Mutating an antibody Fv against a SPOR domain-containing protein

The target is a SPOR domain-containing protein from Rhodocyclales.

Target sequence: MTKTVTGDFSSKDAMENVLDDLVSVGIPRENVFLATEQMQVKVITPDVTEREVTEILMRHNPTKMH

Starting Fv, numbered sequentially along each chain: VH: DVHLQESGPGLVKPSQSLSLTCYVTGYSITSIKHLTWIRQFPGNKLEWMGYIRYSGYTGYNPSLKNRISITRDTSKNQFFLKLNSVTAEDTASYYCAALFSYSGIIREYWGQGTTLTVSS VL: QIVLTQSPAIMSASPGEKVTLTCSASSTVDFYGIYWYQQKPGSSPKLWIYSISNLASGVPARFSGSGSGTSYSLTISSLEAEDGASYFCHQAYLGSRTFGGGTKLEIK

Modelled complex:
Amino acid sequence: MTKTVTGDFSSKDAMENVLDDLVSVGIPRENVFLATEQMQVKVITPDVTEREVTEILMRHNPTKMH
Amino acid sequence: DVHLQESGPGLVKPSQSLSLTCYVTGYSITSIKHLTWIRQFPGNKLEWMGYIRYSGYTGYNPSLKNRISITRDTSKNQFFLKLNSVTAEDTASYYCAALFSYSGIIREYWGQGTTLTVSS
Amino acid sequence: QIVLTQSPAIMSASPGEKVTLTCSASSTVDFYGIYWYQQKPGSSPKLWIYSISNLASGVPARFSGSGSGTSYSLTISSLEAEDGASYFCHQAYLGSRTFGGGTKLEIK
Repeated sequence: MTKTVTGDFSSKDAMENVLDDLVSVGIPRENVFLATEQMQVKVITPDVTEREVTEILMRHNPTKMH
Repeated sequence: DVHLQESGPGLVKPSQSLSLTCYVTGYSITSIKHLTWIRQFPGNKLEWMGYIRYSGYTGYNPSLKNRISITRDTSKNQFFLKLNSVTAEDTASYYCAALFSYSGIIREYWGQGTTLTVSS
Repeated sequence: QIVLTQSPAIMSASPGEKVTLTCSASSTVDFYGIYWYQQKPGSSPKLWIYSISNLASGVPARFSGSGSGTSYSLTISSLEAEDGASYFCHQAYLGSRTFGGGTKLEIK
């Protein structure tokens, strides 16, 4: 089963830092979506890795987690 | 333009600890996403050993996690591998590597490697 | 731990031929993909393909990567002499990072 983990961020720089952090730990770029008009990073991840992905997003001080 | 170079003792006795240094030039290690140790055994098999992330978080191969420690010294722009309780099966070439990501594009640079032999 | 199998261990081909190298995983790696490394004798491995199909910087366009589930491939559309090397697949799943045993590609 897969889930989408979504976080809102305060800047495009923060979103790019999150993207790079996710890719660096092995998450395919294709599973990370940057919605720049909404300032959101969306990550498709298996249920078993959801907590780890959420922790990565939280390290970047999101304005909201969904 | 990042350059990595491994340095170590070349020979370690069984049951002792192996210690390696990776010297990094051309970029600050606080800005590199992952600083990684990989080894290659005789017969060319590769094994990922572990990394230290820019935040200081470490991740280790489960088969090594009771013996391995990866640390860094940001003021010297170096990072280190320590592997405890070595045996002849730890004989390998050891590489350090740096992973960069910019806008989701990965670049990875490796050192040239250093051979470490575990022998009496 | 995910086991990556690359067969055969040694493969030969002539310049101009299409070459496909395979990597089989013991369980699915769809979500974290497969990386490929190229290693020439006397040199360290180089990242060649990341996240299944993205070419690393400087990798010629004749290389491509594909696959899903447990079956992944690196393809060279028209072999050149400089492509002779060992190629290793690697999976970067957060809890288990492993390499395949490699395939040595020899140029005839």

All structures and effects here are computed by modelling and comparing interfaces, and none is measured.

Would a candidate with VH Tyr54 to Ser and VH Ser103 to Gly be predicted to bind less well than the template (the best design so far, here the starting Fv)?

Result: No, about as well, so the template stays. VH Ser54 loses the tyrosine's hydrogen bonds to target Asp21 and His60, but VH Lys33 gains a salt bridge to Asp21, which may compensate. VH 103 bonds to target Asp20 through its backbone, which glycine can also do.

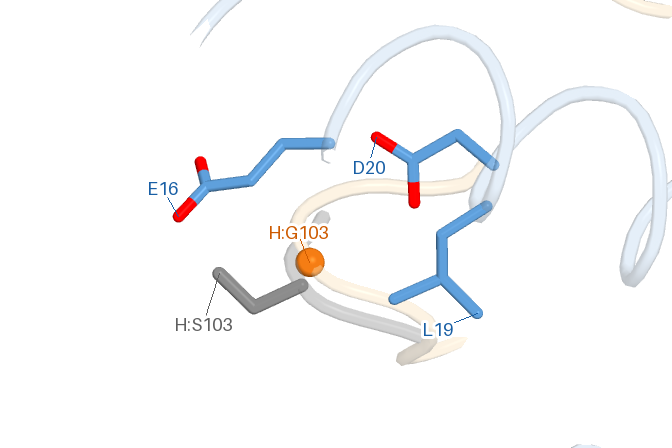
VH Ser103 to Gly near target Glu16, Leu19 and Asp20, with the old side chain gray, the new one orange and target residues blue. The close-ups each come from a single predicted structure, whose polar contacts are dashed; some don't hold up in repeat predictions, and the text doesn't count them.

Does VH Gly104 to Gln with VL Tyr32 to Gln favour or disfavour predicted binding?

Result: It disfavours binding, and the template is kept. The candidate has no reliable pose, so its contacts are unknown. In the template, VH Gly104 makes a backbone hydrogen bond to target Asp20, where a side chain might not fit. VL Tyr32 covers target Gly26, Ile27, Pro46 and Thr49. Either mutation could be responsible.

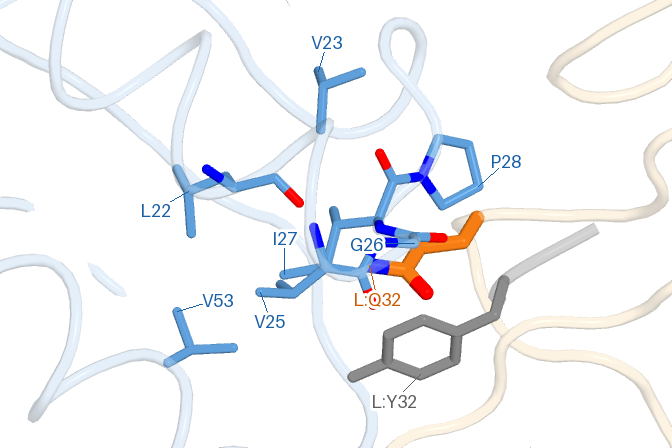
VL Tyr32 to Gln, overlaid on the template's pose, near target Val25, Gly26, Ile27 and Pro28.

How does predicted binding shift, if at all, with VH Lys33 to Arg and VH Ser101 to Ala?

Result: It shifts upward, and this candidate becomes the template. VH Arg33 still rests against target Asp20 and Ser24, and adds a hydrogen bond to Asn17 and a salt bridge to Asp21. Its broad guanidinium group can engage several neighbours on this acidic helix. VH Ala101 loses a hydrogen bond to Asp20 but stays in contact. Arginine is the likelier contributor, though it is not tested alone.

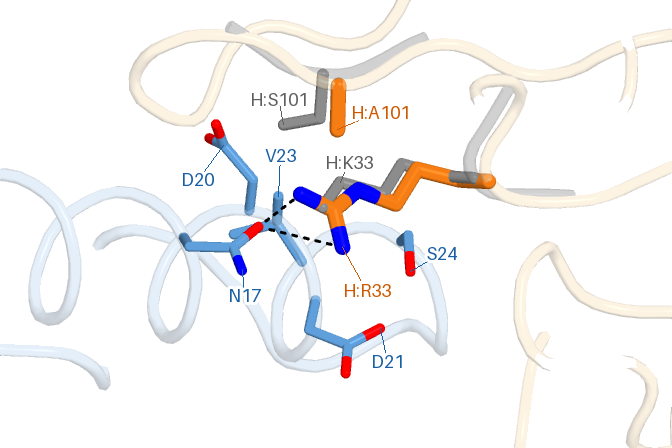
VH Lys33 to Arg and VH Ser101 to Ala beside target Asn17, Asp20, Asp21 and Ser24.

Compared with the template, do VH Tyr102 to Lys and VL Tyr32 to Arg improve predicted binding?

Result: Yes, and both are carried forward. VL 32 trades contact with target Pro46 and Thr49 for a salt bridge to Glu52, a hydrogen bond to the Val25 backbone and contact with Gly26. Beside it, VL Phe31 spreads onto target Ile27, Pro28 and Thr49, while VH His34 loses its bond to the target Ser24 backbone. VH 102 only grazes target Asp20 before and after, although a positive charge may suit that acidic surface.

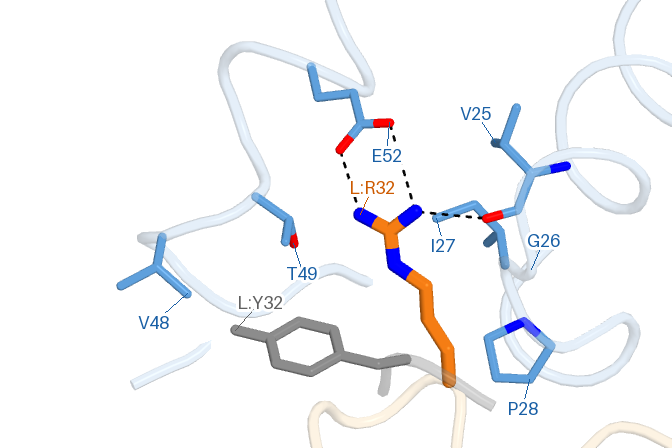
VL Tyr32 to Arg near target Val25, Gly26, Thr49 and Glu52.

Would a candidate with VL Phe31 to Asp and VL Tyr35 to Val be expected to bind less well than the template?

Result: Yes, far less well, and it is dropped. The model cannot place it with confidence. The template's VL Phe31 lies across target Ile27, Pro28, Asn31, Pro46 and Thr49, a largely nonpolar patch that probably suits a small, charged aspartate poorly. VL Tyr35 only brushes target Gly26, but losing its ring could also unsettle the binder.

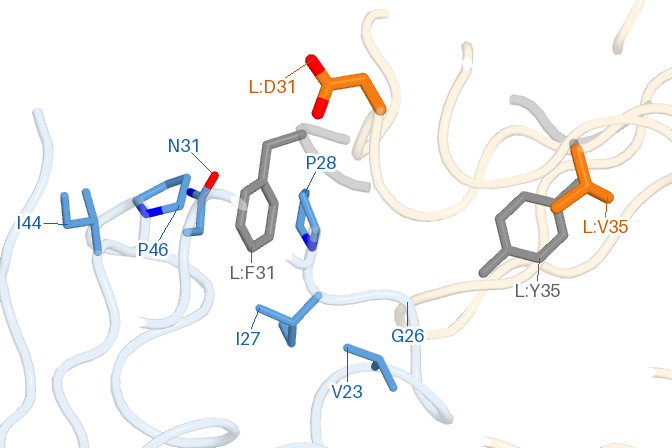
VL Phe31 to Asp and VL Tyr35 to Val, overlaid on the template's pose, near target Gly26, Ile27, Pro28 and Pro46.

Does VH Leu99 to Tyr with VL Arg32 to Lys favour or disfavour modelled binding?

Result: It strongly disfavours binding, and the template stands. No dependable pose emerges. VH Leu99 sits against target Ser24, where tyrosine may be too bulky. Lysine keeps the charge at VL 32 but may not bridge target Glu52 and the Val25 backbone as arginine does. The two effects cannot be separated.

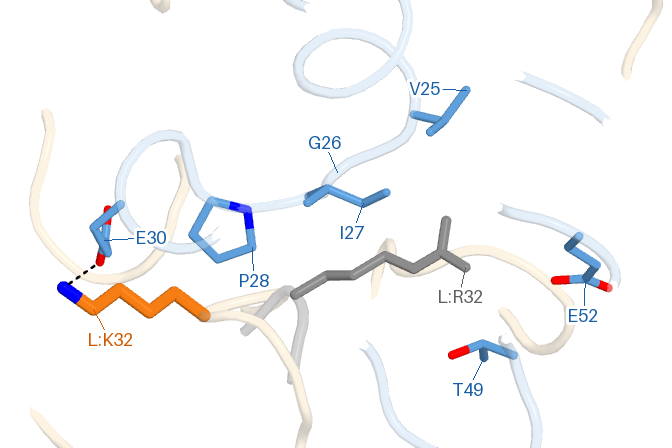
VL Arg32 to Lys near target Val25, Gly26 and Glu52.

How does computed binding shift, if at all, with VH Ser103 to Asn and VL Ser51 to Ile?

Result: It shifts downward, so neither is kept. VH Asn103 retains the backbone bond to target Asp20. VL Ile51 leans on target Gly26 and Pro28, where serine hardly reached Gly26. VL Phe31 swaps target Thr49 for Thr45, and VH His34 gains contact with target Val25. These contacts do not explain the decline.

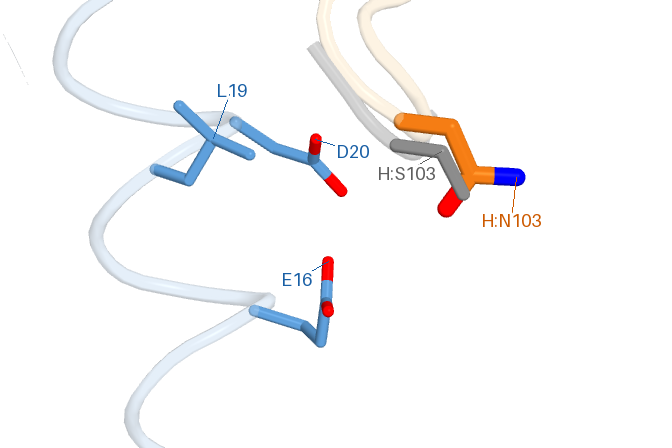
VH Ser103 to Asn beside target Glu16, Leu19 and Asp20.

Compared with the template, do VL Phe31 to Tyr and VL Arg32 to Tyr improve predicted binding?

Result: No, it declines, and the template remains. VL Tyr32 returns to target Pro46 and Thr49, giving up the links to Glu52 and Val25. VL Tyr31 touches target Thr2 and Pro46 but leaves Ile27, Pro28, Asn31 and Thr49. VH His34 recovers its bond to target Ser24, which apparently does not offset the combined losses.

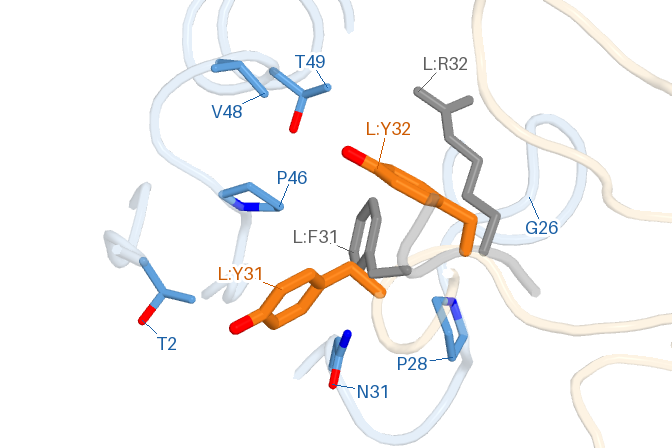
VL Phe31 to Tyr and VL Arg32 to Tyr near target Thr2, Pro28, Pro46 and Thr49.

Would a candidate with VL Phe31 to Val and VL Leu94 to Lys be predicted to bind less well than the template?

Result: Yes, much less well, and it is set aside. Its pose is too uncertain to read. Valine is nonpolar but probably too short to span the target patch from Ile27 to Pro46 as the ring does. VL Leu94 only skims target Glu52, and offering that acid a lysine does not rescue the pair.

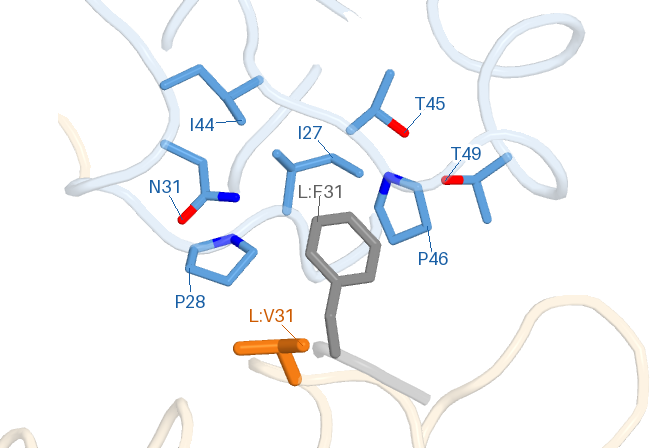
VL Phe31 to Val, overlaid on the template's pose, near target Ile27, Pro28, Pro46 and Thr49.

Does VH Tyr54 to Val with VL Phe31 to Tyr favour or disfavour predicted binding?

Result: It disfavours binding by a wide margin, leaving the template in place. The model finds no trustworthy pose. Valine cannot reproduce the hydrogen bond from VH Tyr54 to target Asp21, though serine was tolerated there in an earlier pair. VL Tyr31 adds a hydroxyl over the target's Pro28 and Pro46 patch. This pair alone cannot assign the loss.

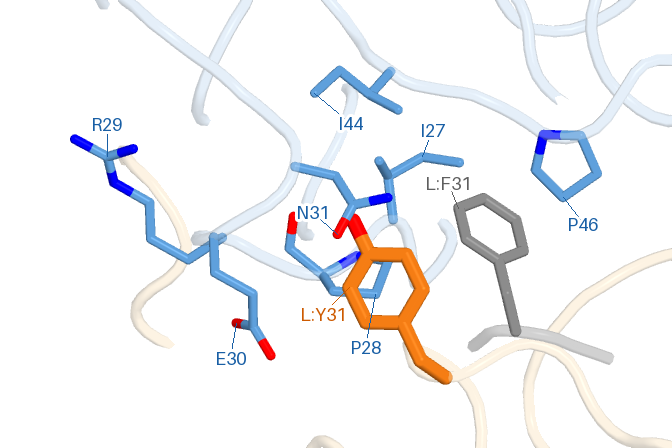
VL Phe31 to Tyr, overlaid on the template's pose, near target Ile27, Pro28, Asn31 and Pro46.

How does modelled binding shift, if at all, with VH Arg53 to Ala and VL Arg32 to Tyr?

Result: It hardly shifts, and the template is retained. Salt bridges from VH 53 to target Asp21 and from VL 32 to target Glu52 both disappear, and VL Phe31 slips off target Ile27, Pro28 and Thr49. VL Tyr32 instead contacts target Ile27 and hydrogen-bonds to Thr45 and Thr49, while VL Tyr93 also meets Thr49. These gains may balance the losses, suggesting that neither arginine is indispensable.

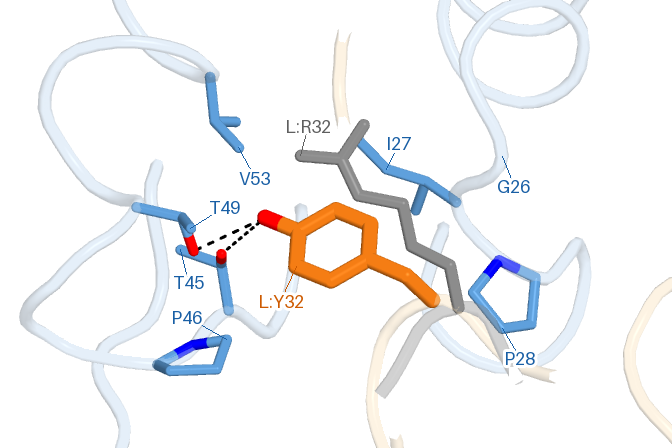
VL Arg32 to Tyr near target Ile27, Thr45, Pro46 and Thr49.

Compared with the template, do VH His34 to Asn and VL Ile52 to Thr improve predicted binding?

Result: Yes, and this candidate is the new template. VH His34 made only glancing contact with target Ser24 and Val25, whereas the compact amide of asparagine hydrogen-bonds to the Ser24 backbone. VH Arg53 also gains a bond to Ser24. VL 52 has no lasting target contact either way, so asparagine is the more plausible cause, although an indirect effect of threonine remains possible.

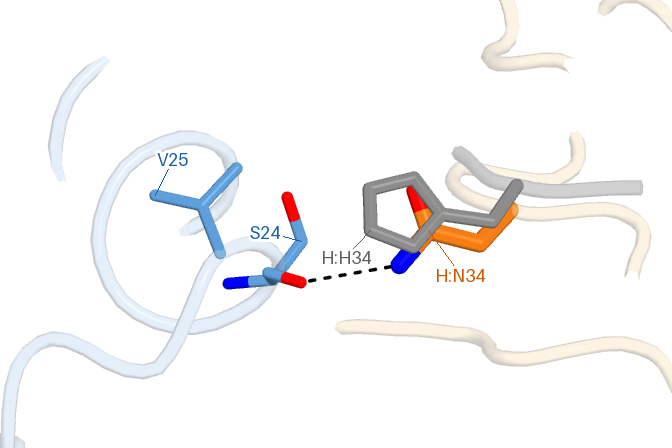
VH His34 to Asn beside target Ser24 and Val25.

Would a candidate with VL Phe31 to Tyr and VL Asn54 to Ile be expected to bind less well than the template?

Result: No, about as well, and the template is unchanged. VL Tyr31 covers the same target residues as phenylalanine, so either ring can fit here. That points toward the partner mutations or the earlier template in the previous declines with tyrosine. VL Ile54 loses a hydrogen bond to target Glu30 at little apparent cost.

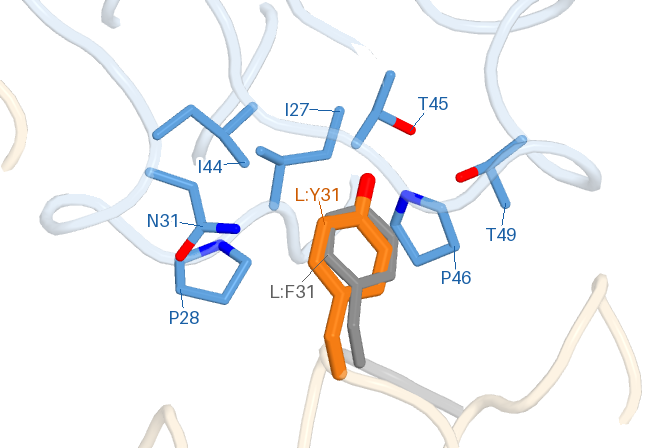
VL Phe31 to Tyr against target Ile27, Pro28, Asn31, Pro46 and Thr49.

Does VH Arg53 to Phe with VH Lys102 to Gln favour or disfavour computed binding?

Result: It disfavours binding, and neither is adopted. VH Phe53 touches target Asp21 but loses the salt bridge to it and the hydrogen bond to Ser24. Since alanine was tolerated in another pair, a nonpolar ring against the acid may matter more than the missing bridge. VH Gln102 also removes a positive charge near target Glu16 and Asp20. A new salt bridge from VH Arg33 to Asp20 does not make up the difference.

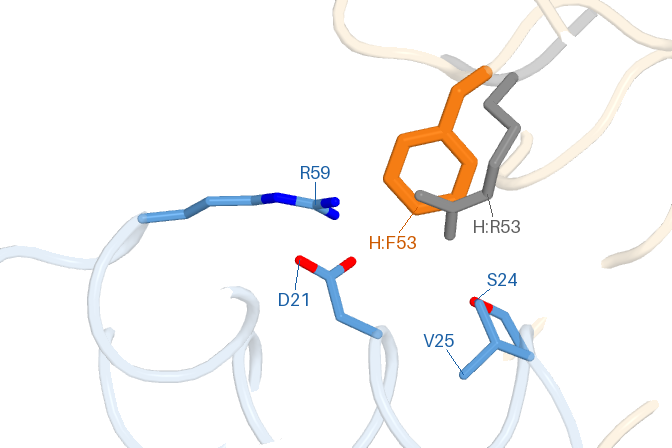
VH Arg53 to Phe near target Asp21, Ser24, Val25 and Arg59.

How does predicted binding shift, if at all, with VH Ser103 to Gly and VL Tyr93 to Val?

Result: It stays about level, so the template holds. VH Gly103 loses the serine's side-chain bond to target Glu16 but keeps backbone bonds to Glu16 and Asp20, which seem to matter more. VL 93 makes no steady contact with the target as either residue.

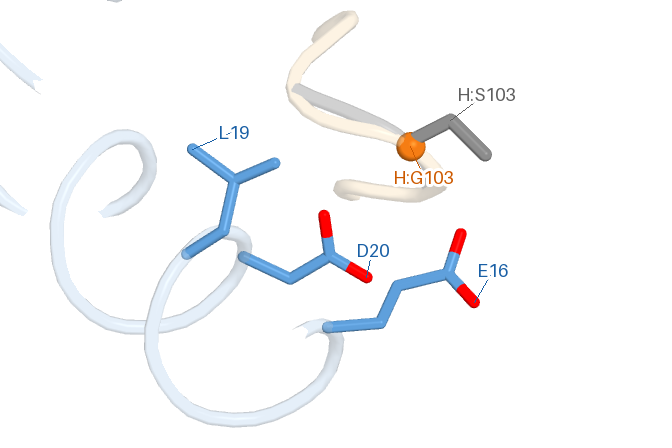
VH Ser103 to Gly beside target Glu16, Leu19 and Asp20.

Compared with the template, do VH Tyr54 to Gly and VH Ser103 to His improve predicted binding?

Result: No, it declines sharply, and the candidate is dropped. VH Gly54 loses all contact with target Asp21. VH His103 still bonds to target Glu16 and Asp20 but loses the backbone bond to Glu16. VH Asn34 and VH Arg53 both let go of target Ser24, and VL Phe31 leaves target Asn31, suggesting a disturbance well beyond the mutated sites.

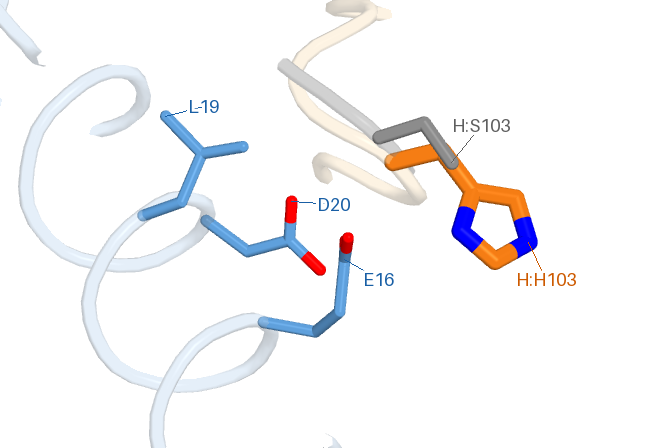
VH Ser103 to His beside target Glu16, Leu19 and Asp20.

The best design overall carries VH Lys33 to Arg, VH His34 to Asn, VH Ser101 to Ala, VH Tyr102 to Lys, VL Tyr32 to Arg and VL Ile52 to Thr. It is predicted to bind far better than the starting Fv, with a confidently modelled interface.

Final sequence: VH: DVHLQESGPGLVKPSQSLSLTCYVTGYSITSIRNLTWIRQFPGNKLEWMGYIRYSGYTGYNPSLKNRISITRDTSKNQFFLKLNSVTAEDTASYYCAALFAKSGIIREYWGQGTTLTVSS VL: QIVLTQSPAIMSASPGEKVTLTCSASSTVDFRGIYWYQQKPGSSPKLWIYSTSNLASGVPARFSGSGSGTSYSLTISSLEAEDGASYFCHQAYLGSRTFGGGTKLEIK

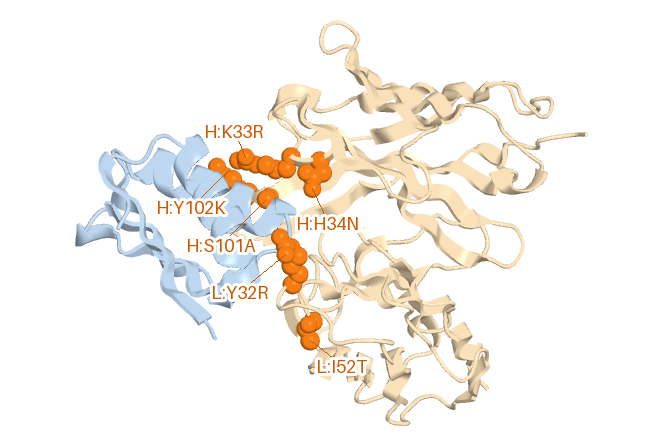
The final complex, with the target pale blue, the binder pale orange and side chains that differ from the start as orange spheres.

Against the target's acidic helix, from Glu16 to Val25, the predictions favour positive charge and hydrogen-bond donors. That means arginine at VH 33 for Asn17 and Asp21, asparagine at VH 34 for the Ser24 backbone, and VH Arg53 and VH Tyr54 around Asp21. In CDR-H3 they favour small residues: alanine at VH 101, serine or glycine at VH 103 and glycine at VH 104, the last two positions reaching Asp20 through the backbone.

On the light-chain side, they favour an aromatic ring at VL 31 over target Ile27, Pro28 and Pro46. At VL 32 they favour arginine, which joins target Glu52 and the Val25 backbone, though tyrosine can find other contacts in some combinations.

Because mutations come in pairs, the cautions are tentative. The predictions argue against aspartate or valine at VL 31, glutamine or lysine at VL 32, phenylalanine at VH 53, valine or glycine at VH 54, and added bulk at VH 99, VH 103 or VH 104.